Interviewer: What is the target, and where does the binder sit?

Designer: It is a LysR family DNA-binding transcriptional regulator from Pseudomonadota. The site spans helices, strands and loops, and a 74-residue minibinder lies across it with two helices.

Interviewer: The target sequence is: MSIRQLRTLVAIADGGSFNAAAQRLYITQSAVSMQMKALEVDMRAKLFDRASRPPVLNARGWRLVDEARQIIERYDALRLLASTSTAGLTGSLRLGVIPSVATHLLPQTLSRLRADHASLRIQVQSGLSPELAFKVESKALDVAIVTELERLDPAIVFEPISKEELKVVIHNDLARGSIADLLRAHPFIRFDPAMGVGRLIDATLRERRMPVNDFMEFDSIETMVRMVKLKLGVAIIPVGLFSFGSADELRSIPFNPPVHRRIGVVARRGMIDAPTVRAVTDAFEFFATASRTAAQVRSRKKQ

The starting binder is: MLTPEEKREIRRELAEDFREDMKAAERQFKENLRELRRSGVLTDNIRRVMERSYEQDLRRRQRDLLRALRFVRQ

Predicted structure:
Amino acid sequence: MSIRQLRTLVAIADGGSFNAAAQRLYITQSAVSMQMKALEVDMRAKLFDRASRPPVLNARGWRLVDEARQIIERYDALRLLASTSTAGLTGSLRLGVIPSVATHLLPQTLSRLRADHASLRIQVQSGLSPELAFKVESKALDVAIVTELERLDPAIVFEPISKEELKVVIHNDLARGSIADLLRAHPFIRFDPAMGVGRLIDATLRERRMPVNDFMEFDSIETMVRMVKLKLGVAIIPVGLFSFGSADELRSIPFNPPVHRRIGVVARRGMIDAPTVRAVTDAFEFFATASRTAAQVRSRKKQ
Amino acid sequence: MLTPEEKREIRRELAEDFREDMKAAERQFKENLRELRRSGVLTDNIRRVMERSYEQDLRRRQRDLLRALRFVRQ
Repeated sequence: MSIRQLRTLVAIADGGSFNAAAQRLYITQSAVSMQMKALEVDMRAKLFDRASRPPVLNARGWRLVDEARQIIERYDALRLLASTSTAGLTGSLRLGVIPSVATHLLPQTLSRLRADHASLRIQVQSGLSPELAFKVESKALDVAIVTELERLDPAIVFEPISKEELKVVIHNDLARGSIADLLRAHPFIRFDPAMGVGRLIDATLRERRMPVNDFMEFDSIETMVRMVKLKLGVAIIPVGLFSFGSADELRSIPFNPPVHRRIGVVARRGMIDAPTVRAVTDAFEFFATASRTAAQVRSRKKQ
Repeated sequence: MLTPEEKREIRRELAEDFREDMKAAERQFKENLRELRRSGVLTDNIRRVMERSYEQDLRRRQRDLLRALRFVRQ
């Protein structure tokens, strides 16, 4: 048994598949499979139901995942203690975040950064993605977490840390059909076109020649989902922030080919690899991946 | 075509859902502050960021509720 095998097991649980774990860990799916077979041999127990395609964790597997998380946490704490430079990274960092990141990722990320880098001072501000990117460009910020922008000054770099797939969401009671048919047949609940995700959706509909029957506009995914649940129309939303855990009433239909919205890190090109920026990037990526994975696993359990 | 009865039911459900959403947002905000305090990272700067983000979320949701309610009026 190795800590690497436990991390891979947890990545499978979080990602919902061997393939998703392989992508997150930057290894092959065959390597994931070999690590899991080795873990099962070492534990003298089966952790996956391999009769299903793809393989899924069995009940014992899920219990082992719960314990593996704690072992990994204690192992990481031990390594941190051993490397106690009491300092870790030092100095100050000016960090910008969009409001959704502040709400959903910032608390865990700051807690992790404090644990790893006790002498690093982090000042935070929130703002809109174009504003934050400009502040990085003008050196008012060192790093920012933003939604991907259409254009960036060549002096700054965007590194994605999470992506969310756009899907058509519709009430289960409504008739099935192609995306184009559904968008024509039902009232369309639109994101405000002034919003970045709304612009992406509108560009996608134009590019793919999918006219809609416009109905209402909203600023929040939660309200749009409520309107779909009430059978007032269909919507296009990014899946990853939308929880299907309580949405027995809804189904989602992917575009073909898929369309994604990305969240990521912006920093000046000469700073993107600086140790403080890498530390922040890695911490946000870790928690962004864990959050997206949990949402996907809940969605798949309902299918 | 929605009947007056259907409109009343939709308004009732929207109001109930809004109240549930506001409670969930408040729980998340309080949980975020507790985690930051427990970890020793809750500075005045970070508290203000969390508070502004929460307030902006509330205003956005209130605007959307009003838009939805206006639609289901005649």

What kind of evidence are we discussing?

Designer: All structures and binding outcomes here are computed predictions, not measurements. Each variant is compared with the reference, the best design so far.

Interviewer: What does Leu2→Ile do in the binder's opening loop?

Designer: Computed binding holds steady. Either side chain only grazes target Leu232, and Leu2 stays.

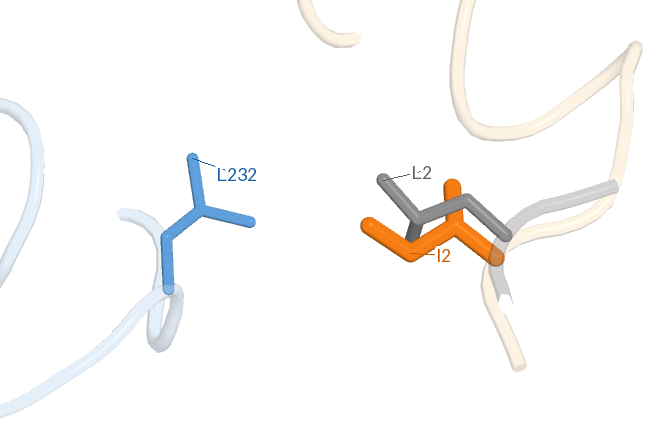
Leu2→Ile beside target Leu232, with the old side chain gray, the new one orange and target residues blue. Each close-up shows one of several predicted models, with close polar atoms joined by dashes; the text counts only contacts that most of the models share.

Interviewer: And Glu35→Ile, in the first helix?

Designer: It outperforms the reference in silico and is carried forward. Glutamate lies against target Pro107 and Gln108, while isoleucine keeps only the proline contact. Binder Arg61 also stops resting against target Glu222. The gain may therefore reflect better chemistry, with a nonpolar side chain suiting the proline ring more than a charged one does.

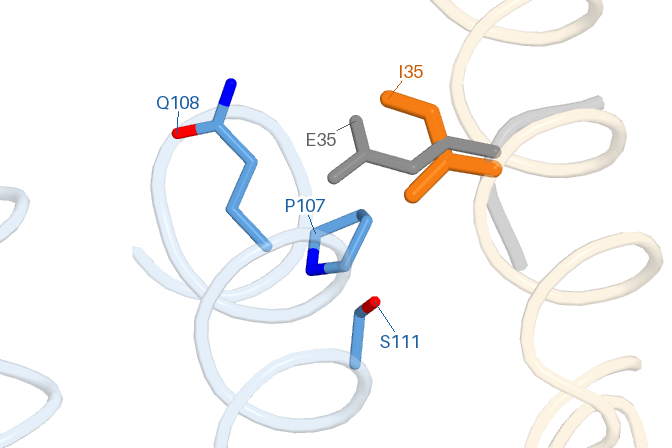
Glu35→Ile with target Pro107, Gln108 and Ser111.

Interviewer: What about Arg60→His, in the second helix?

Designer: Predicted binding is about the same. Arginine reaches target Asp219 and Ser220, and the shorter histidine only Asp219, suggesting that the serine contact adds little. Arg60 remains.

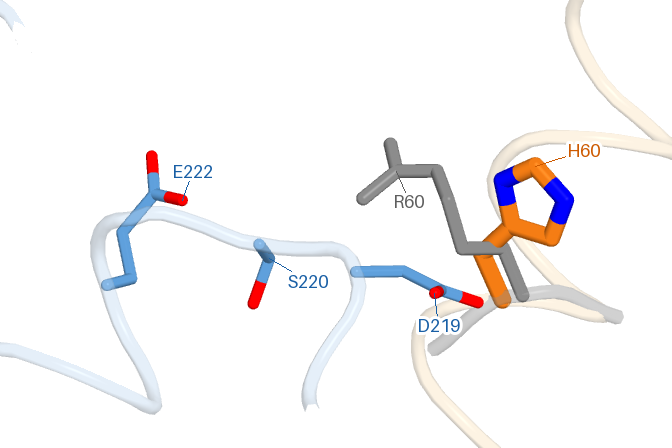
Arg60→His with target Asp219, Ser220 and Glu222.

Interviewer: How does Ser53→Val fare in that helix?

Designer: This swap is predicted to stabilize the complex. Serine merely brushes target Pro99, Ala102, Thr103 and Ser126, whereas valine settles against Pro99 and Ala102. Its methyl groups probably fit that nonpolar patch better than a small hydroxyl side chain.

Elsewhere, binder Glu13 meets target Leu230, binder Ile46 meets target Val124, and binder Arg61 again leans on target Glu222, while binder Met50 leaves target Pro107. These shifts may contribute too. The reference now carries Ile35 and Val53.

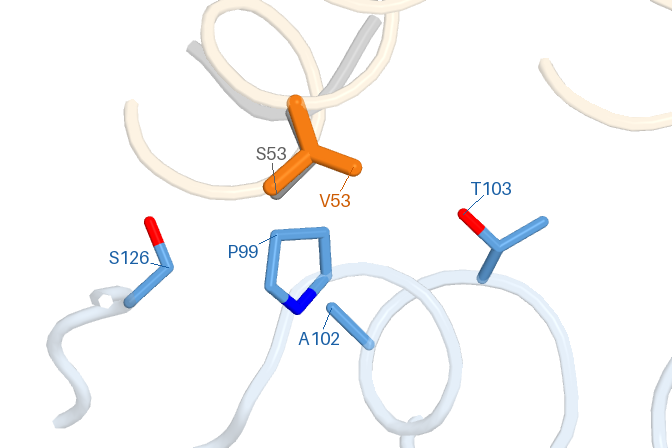
Ser53→Val with target Pro99, Ala102, Thr103 and Ser126.

Interviewer: What happens with Asp21→Phe, in the first helix?

Designer: It ties with the reference in silico, so Asp21 stays. A salt bridge to target Arg226 gives way to phenylalanine lying against target Glu222, and binder Ile10 picks up target Leu230. The new contacts may offset the lost charge pair.

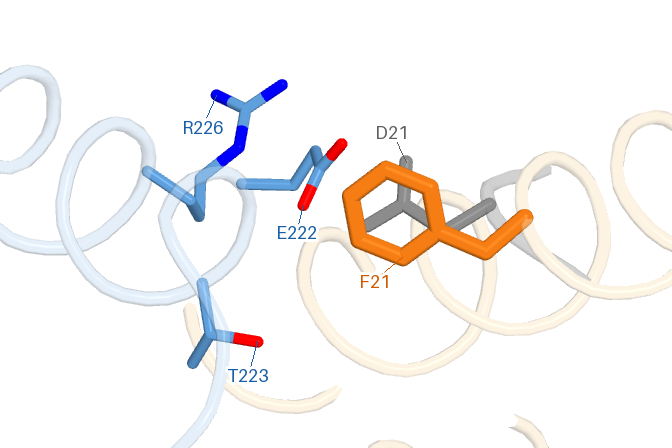
Asp21→Phe with target Glu222, Thr223 and Arg226.

Interviewer: And Ala68→Asp, in the second helix?

Designer: Computed binding goes down. Alanine nestles against target Phe218 and Met227, but aspartate keeps only Phe218. Binder Ile46, Arg60 and Asp64 also lose contact with target Val124, Ser220 and Phe218, respectively. A carboxylate probably pays a price for shedding water beside these hydrophobic residues, unsettling the wider interface. Ala68 is retained.

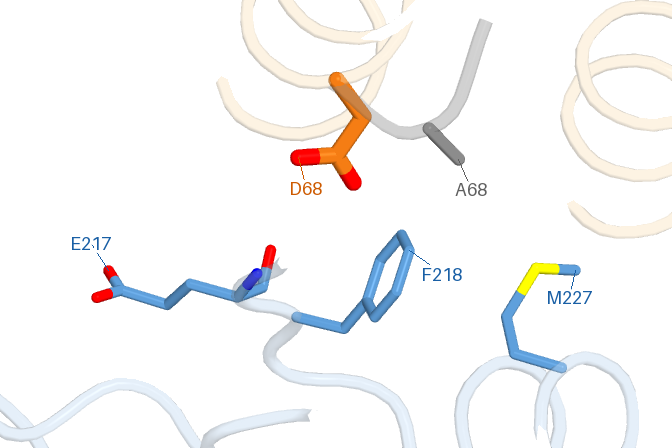
Ala68→Asp with target Glu217, Phe218 and Met227.

Interviewer: What does Arg60→His do now that Val53 is present?

Designer: It again leaves predicted binding level and is not adopted. Histidine keeps target Asp219 and loses Ser220. Binder Ile10, Glu13 and Arg61 also loosen from target Leu232, Leu230 and Glu222, respectively. The contacts don't explain why those losses cost so little.

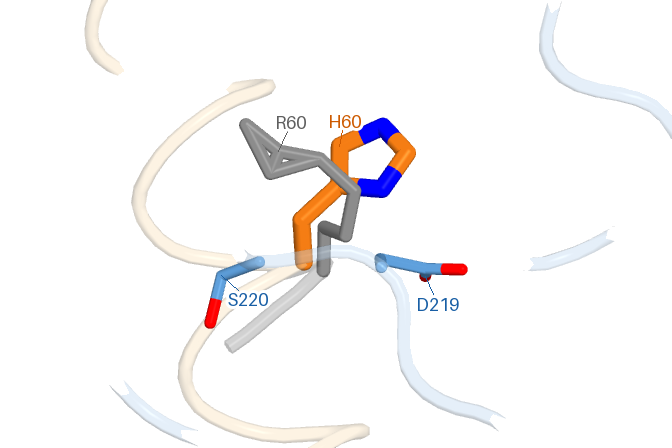
Arg60→His with target Asp219 and Ser220.

Interviewer: How about Arg67→Thr, farther along that helix?

Designer: The modelled complex is about as stable as before. Threonine preserves the contact with target Phe218 but gives up the salt bridge to target Asp219, and binder Arg60 slips off target Ser220. That bridge seems dispensable, perhaps because binder Arg63 also pairs with Asp219. Arg67 stays.

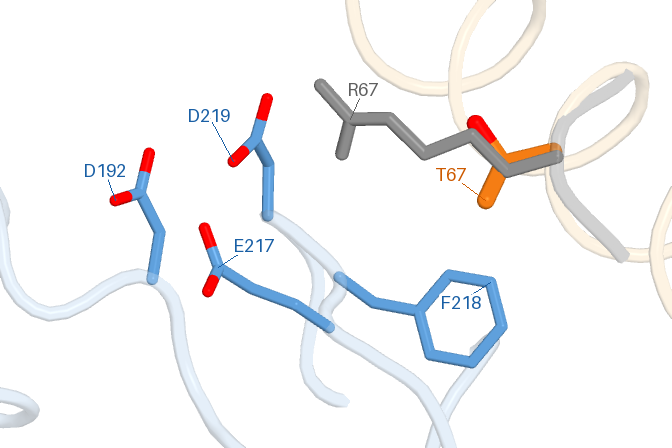
Arg67→Thr with target Asp192, Glu217, Phe218 and Asp219.

Interviewer: And Phe71→Ile, near that helix's end?

Designer: Computed binding hardly moves, and Phe71 is kept. Phenylalanine touches target Met216, while isoleucine also reaches Phe215 and Phe218. Meanwhile, binder Ile10 trades target Leu232 for Leu230, which binder Glu13 leaves. Touching more neighbours locally need not improve the whole interface.

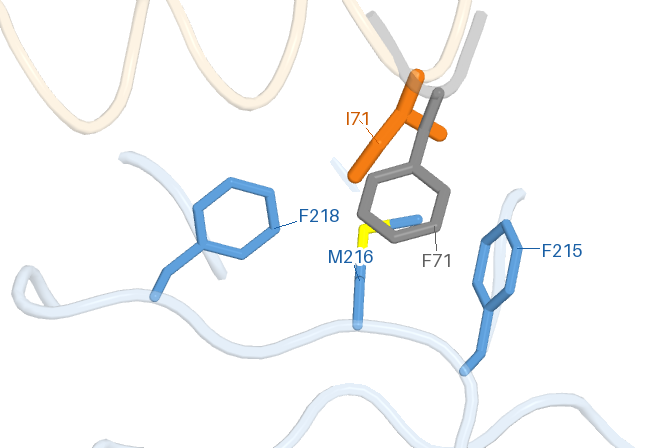
Phe71→Ile with target Phe215, Met216 and Phe218.

Interviewer: What comes of Glu13→Gln, in the first helix?

Designer: The variant matches the reference in silico. Both side chains rest on target Leu230, so the negative charge appears unimportant to that contact. Glu13 remains.

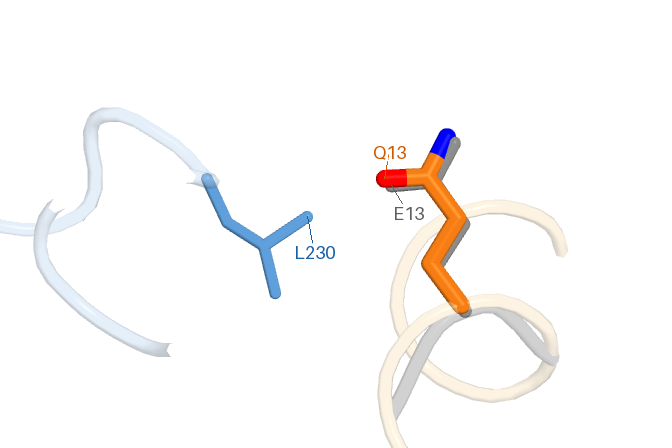
Glu13→Gln with target Leu230.

Interviewer: And Arg61→Leu, in the second?

Designer: It is predicted neither to improve nor to impair binding. Arginine lies along target Glu222 and forms a salt bridge with it, whereas leucine only skims target Ser220. Binder Leu14 gains target Met227, which might compensate, or the bridge may simply be worth little. Arg61 stays.

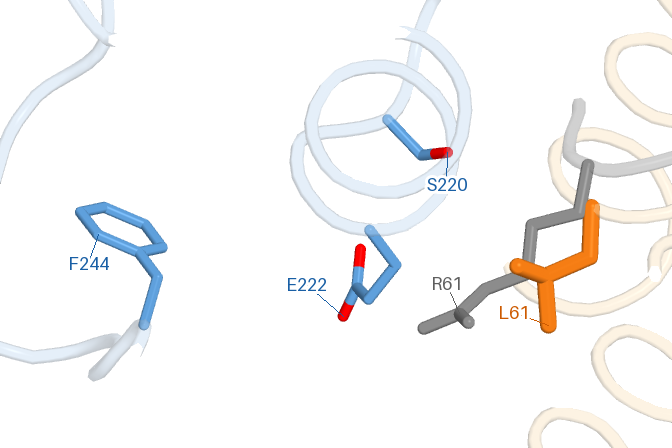
Arg61→Leu with target Ser220, Glu222 and Phe244.

Interviewer: What does Arg67→Trp do?

Designer: Predicted stability is essentially unchanged, so the reference stands. Tryptophan keeps target Phe218 and adds Met216, but the salt bridge to target Asp219 goes, and binder Asp64 fits less closely against that aspartate. The broader nonpolar contact may just balance those losses.

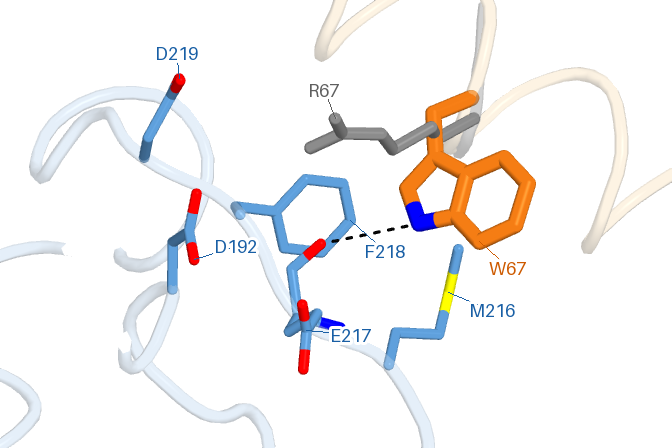
Arg67→Trp with target Asp192, Met216, Glu217, Phe218 and Asp219.

Interviewer: How does Phe71→Val compare?

Designer: It performs on a par with the reference in silico and is not kept. Valine retains target Met216 and adds Phe215. Binder Arg67 also reaches target Met216, while binder Arg60 loses target Ser220. As with isoleucine, an aromatic ring seems unnecessary here.

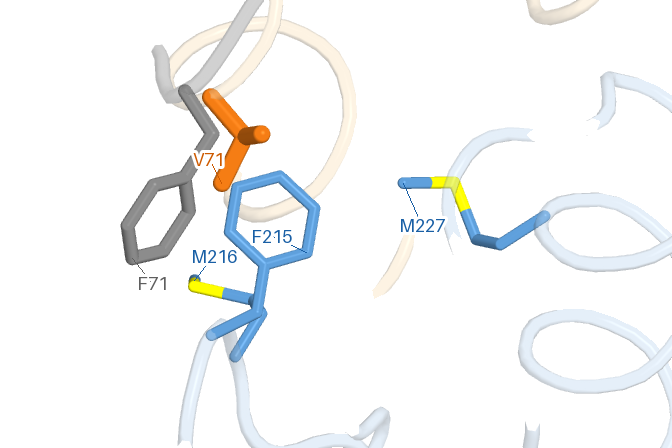
Phe71→Val with target Phe215, Met216 and Met227.

Interviewer: What about Met50→Val, in the second helix?

Designer: Computed binding stays level. Methionine reaches target Ala102, while the shorter valine has no lasting contact with the target, so that interaction probably contributes little. Met50 remains.

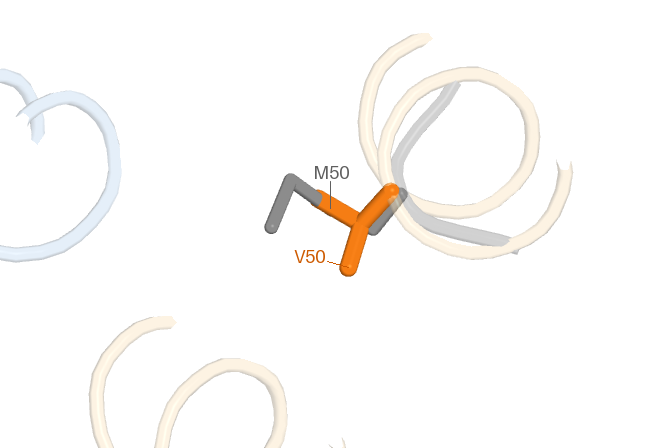
Met50→Val, with the old binder laid onto the new pose and no target residue near enough to draw.

Interviewer: And Arg67→Leu?

Designer: There is no appreciable change in predicted binding, and Arg67 stays. Leucine gives up the salt bridge to target Asp219 and the firm contact with Phe218, only brushing target Met216, Glu217 and Phe218. Binder Arg60 loses target Ser220. Together with threonine and tryptophan, this suggests a tolerant position.

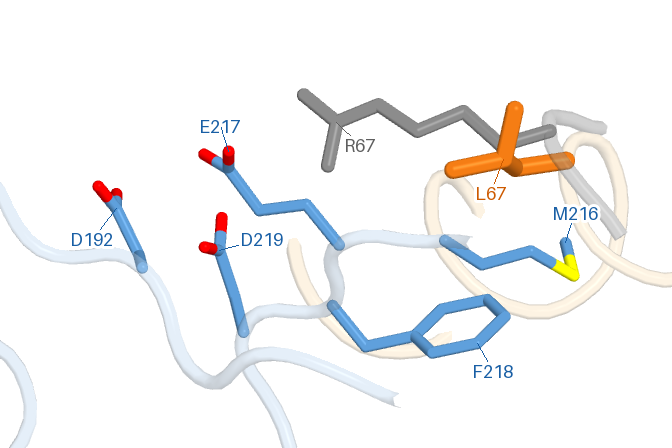
Arg67→Leu with target Asp192, Met216, Glu217, Phe218 and Asp219.

Interviewer: Which design is best overall?

Designer: Glu35→Ile/Ser53→Val, which far outperforms the starting binder in silico and has a confidently predicted interface.

Its sequence is: MLTPEEKREIRRELAEDFREDMKAAERQFKENLRILRRSGVLTDNIRRVMERVYEQDLRRRQRDLLRALRFVRQ

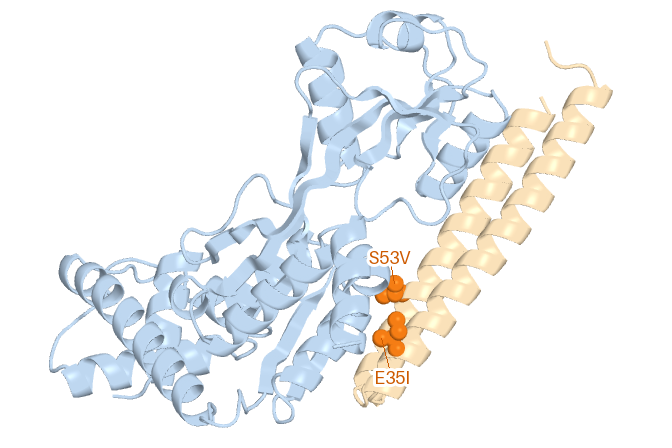
The final complex, with the target pale blue, the binder pale orange and the Glu35→Ile/Ser53→Val side chains as orange spheres.

Interviewer: So what does this target want from a binder?

Designer: The predictions favor nonpolar side chains on its nonpolar patches: binder Ile35 against target Pro107, binder Val53 against target Pro99 and Ala102, and binder Ala68 against target Phe218 and Met227.

The modelled interface also rests on positions that no swap tests. Hydrophobic binder Leu36 and Ile46 cover target Leu110, and binder Leu14 meets target Leu230. Polar binder Asn32, Ser39 and Asn45 hydrogen-bond to target Thr103, Ser111 and Val124, respectively, and binder Asp64 to the target backbone at Asp219 and Ser220. Charged binder Asp17 and Arg63 pair with target Arg226 and Asp219.

Binder positions 2, 13, 21, 50, 60, 61, 67 and 71 tolerate the individual swaps tried, even some that remove salt bridges, but show no predicted gain. Above all, the predictions favor branched hydrophobic residues at binder positions 35 and 53, and avoiding a negative charge at 68.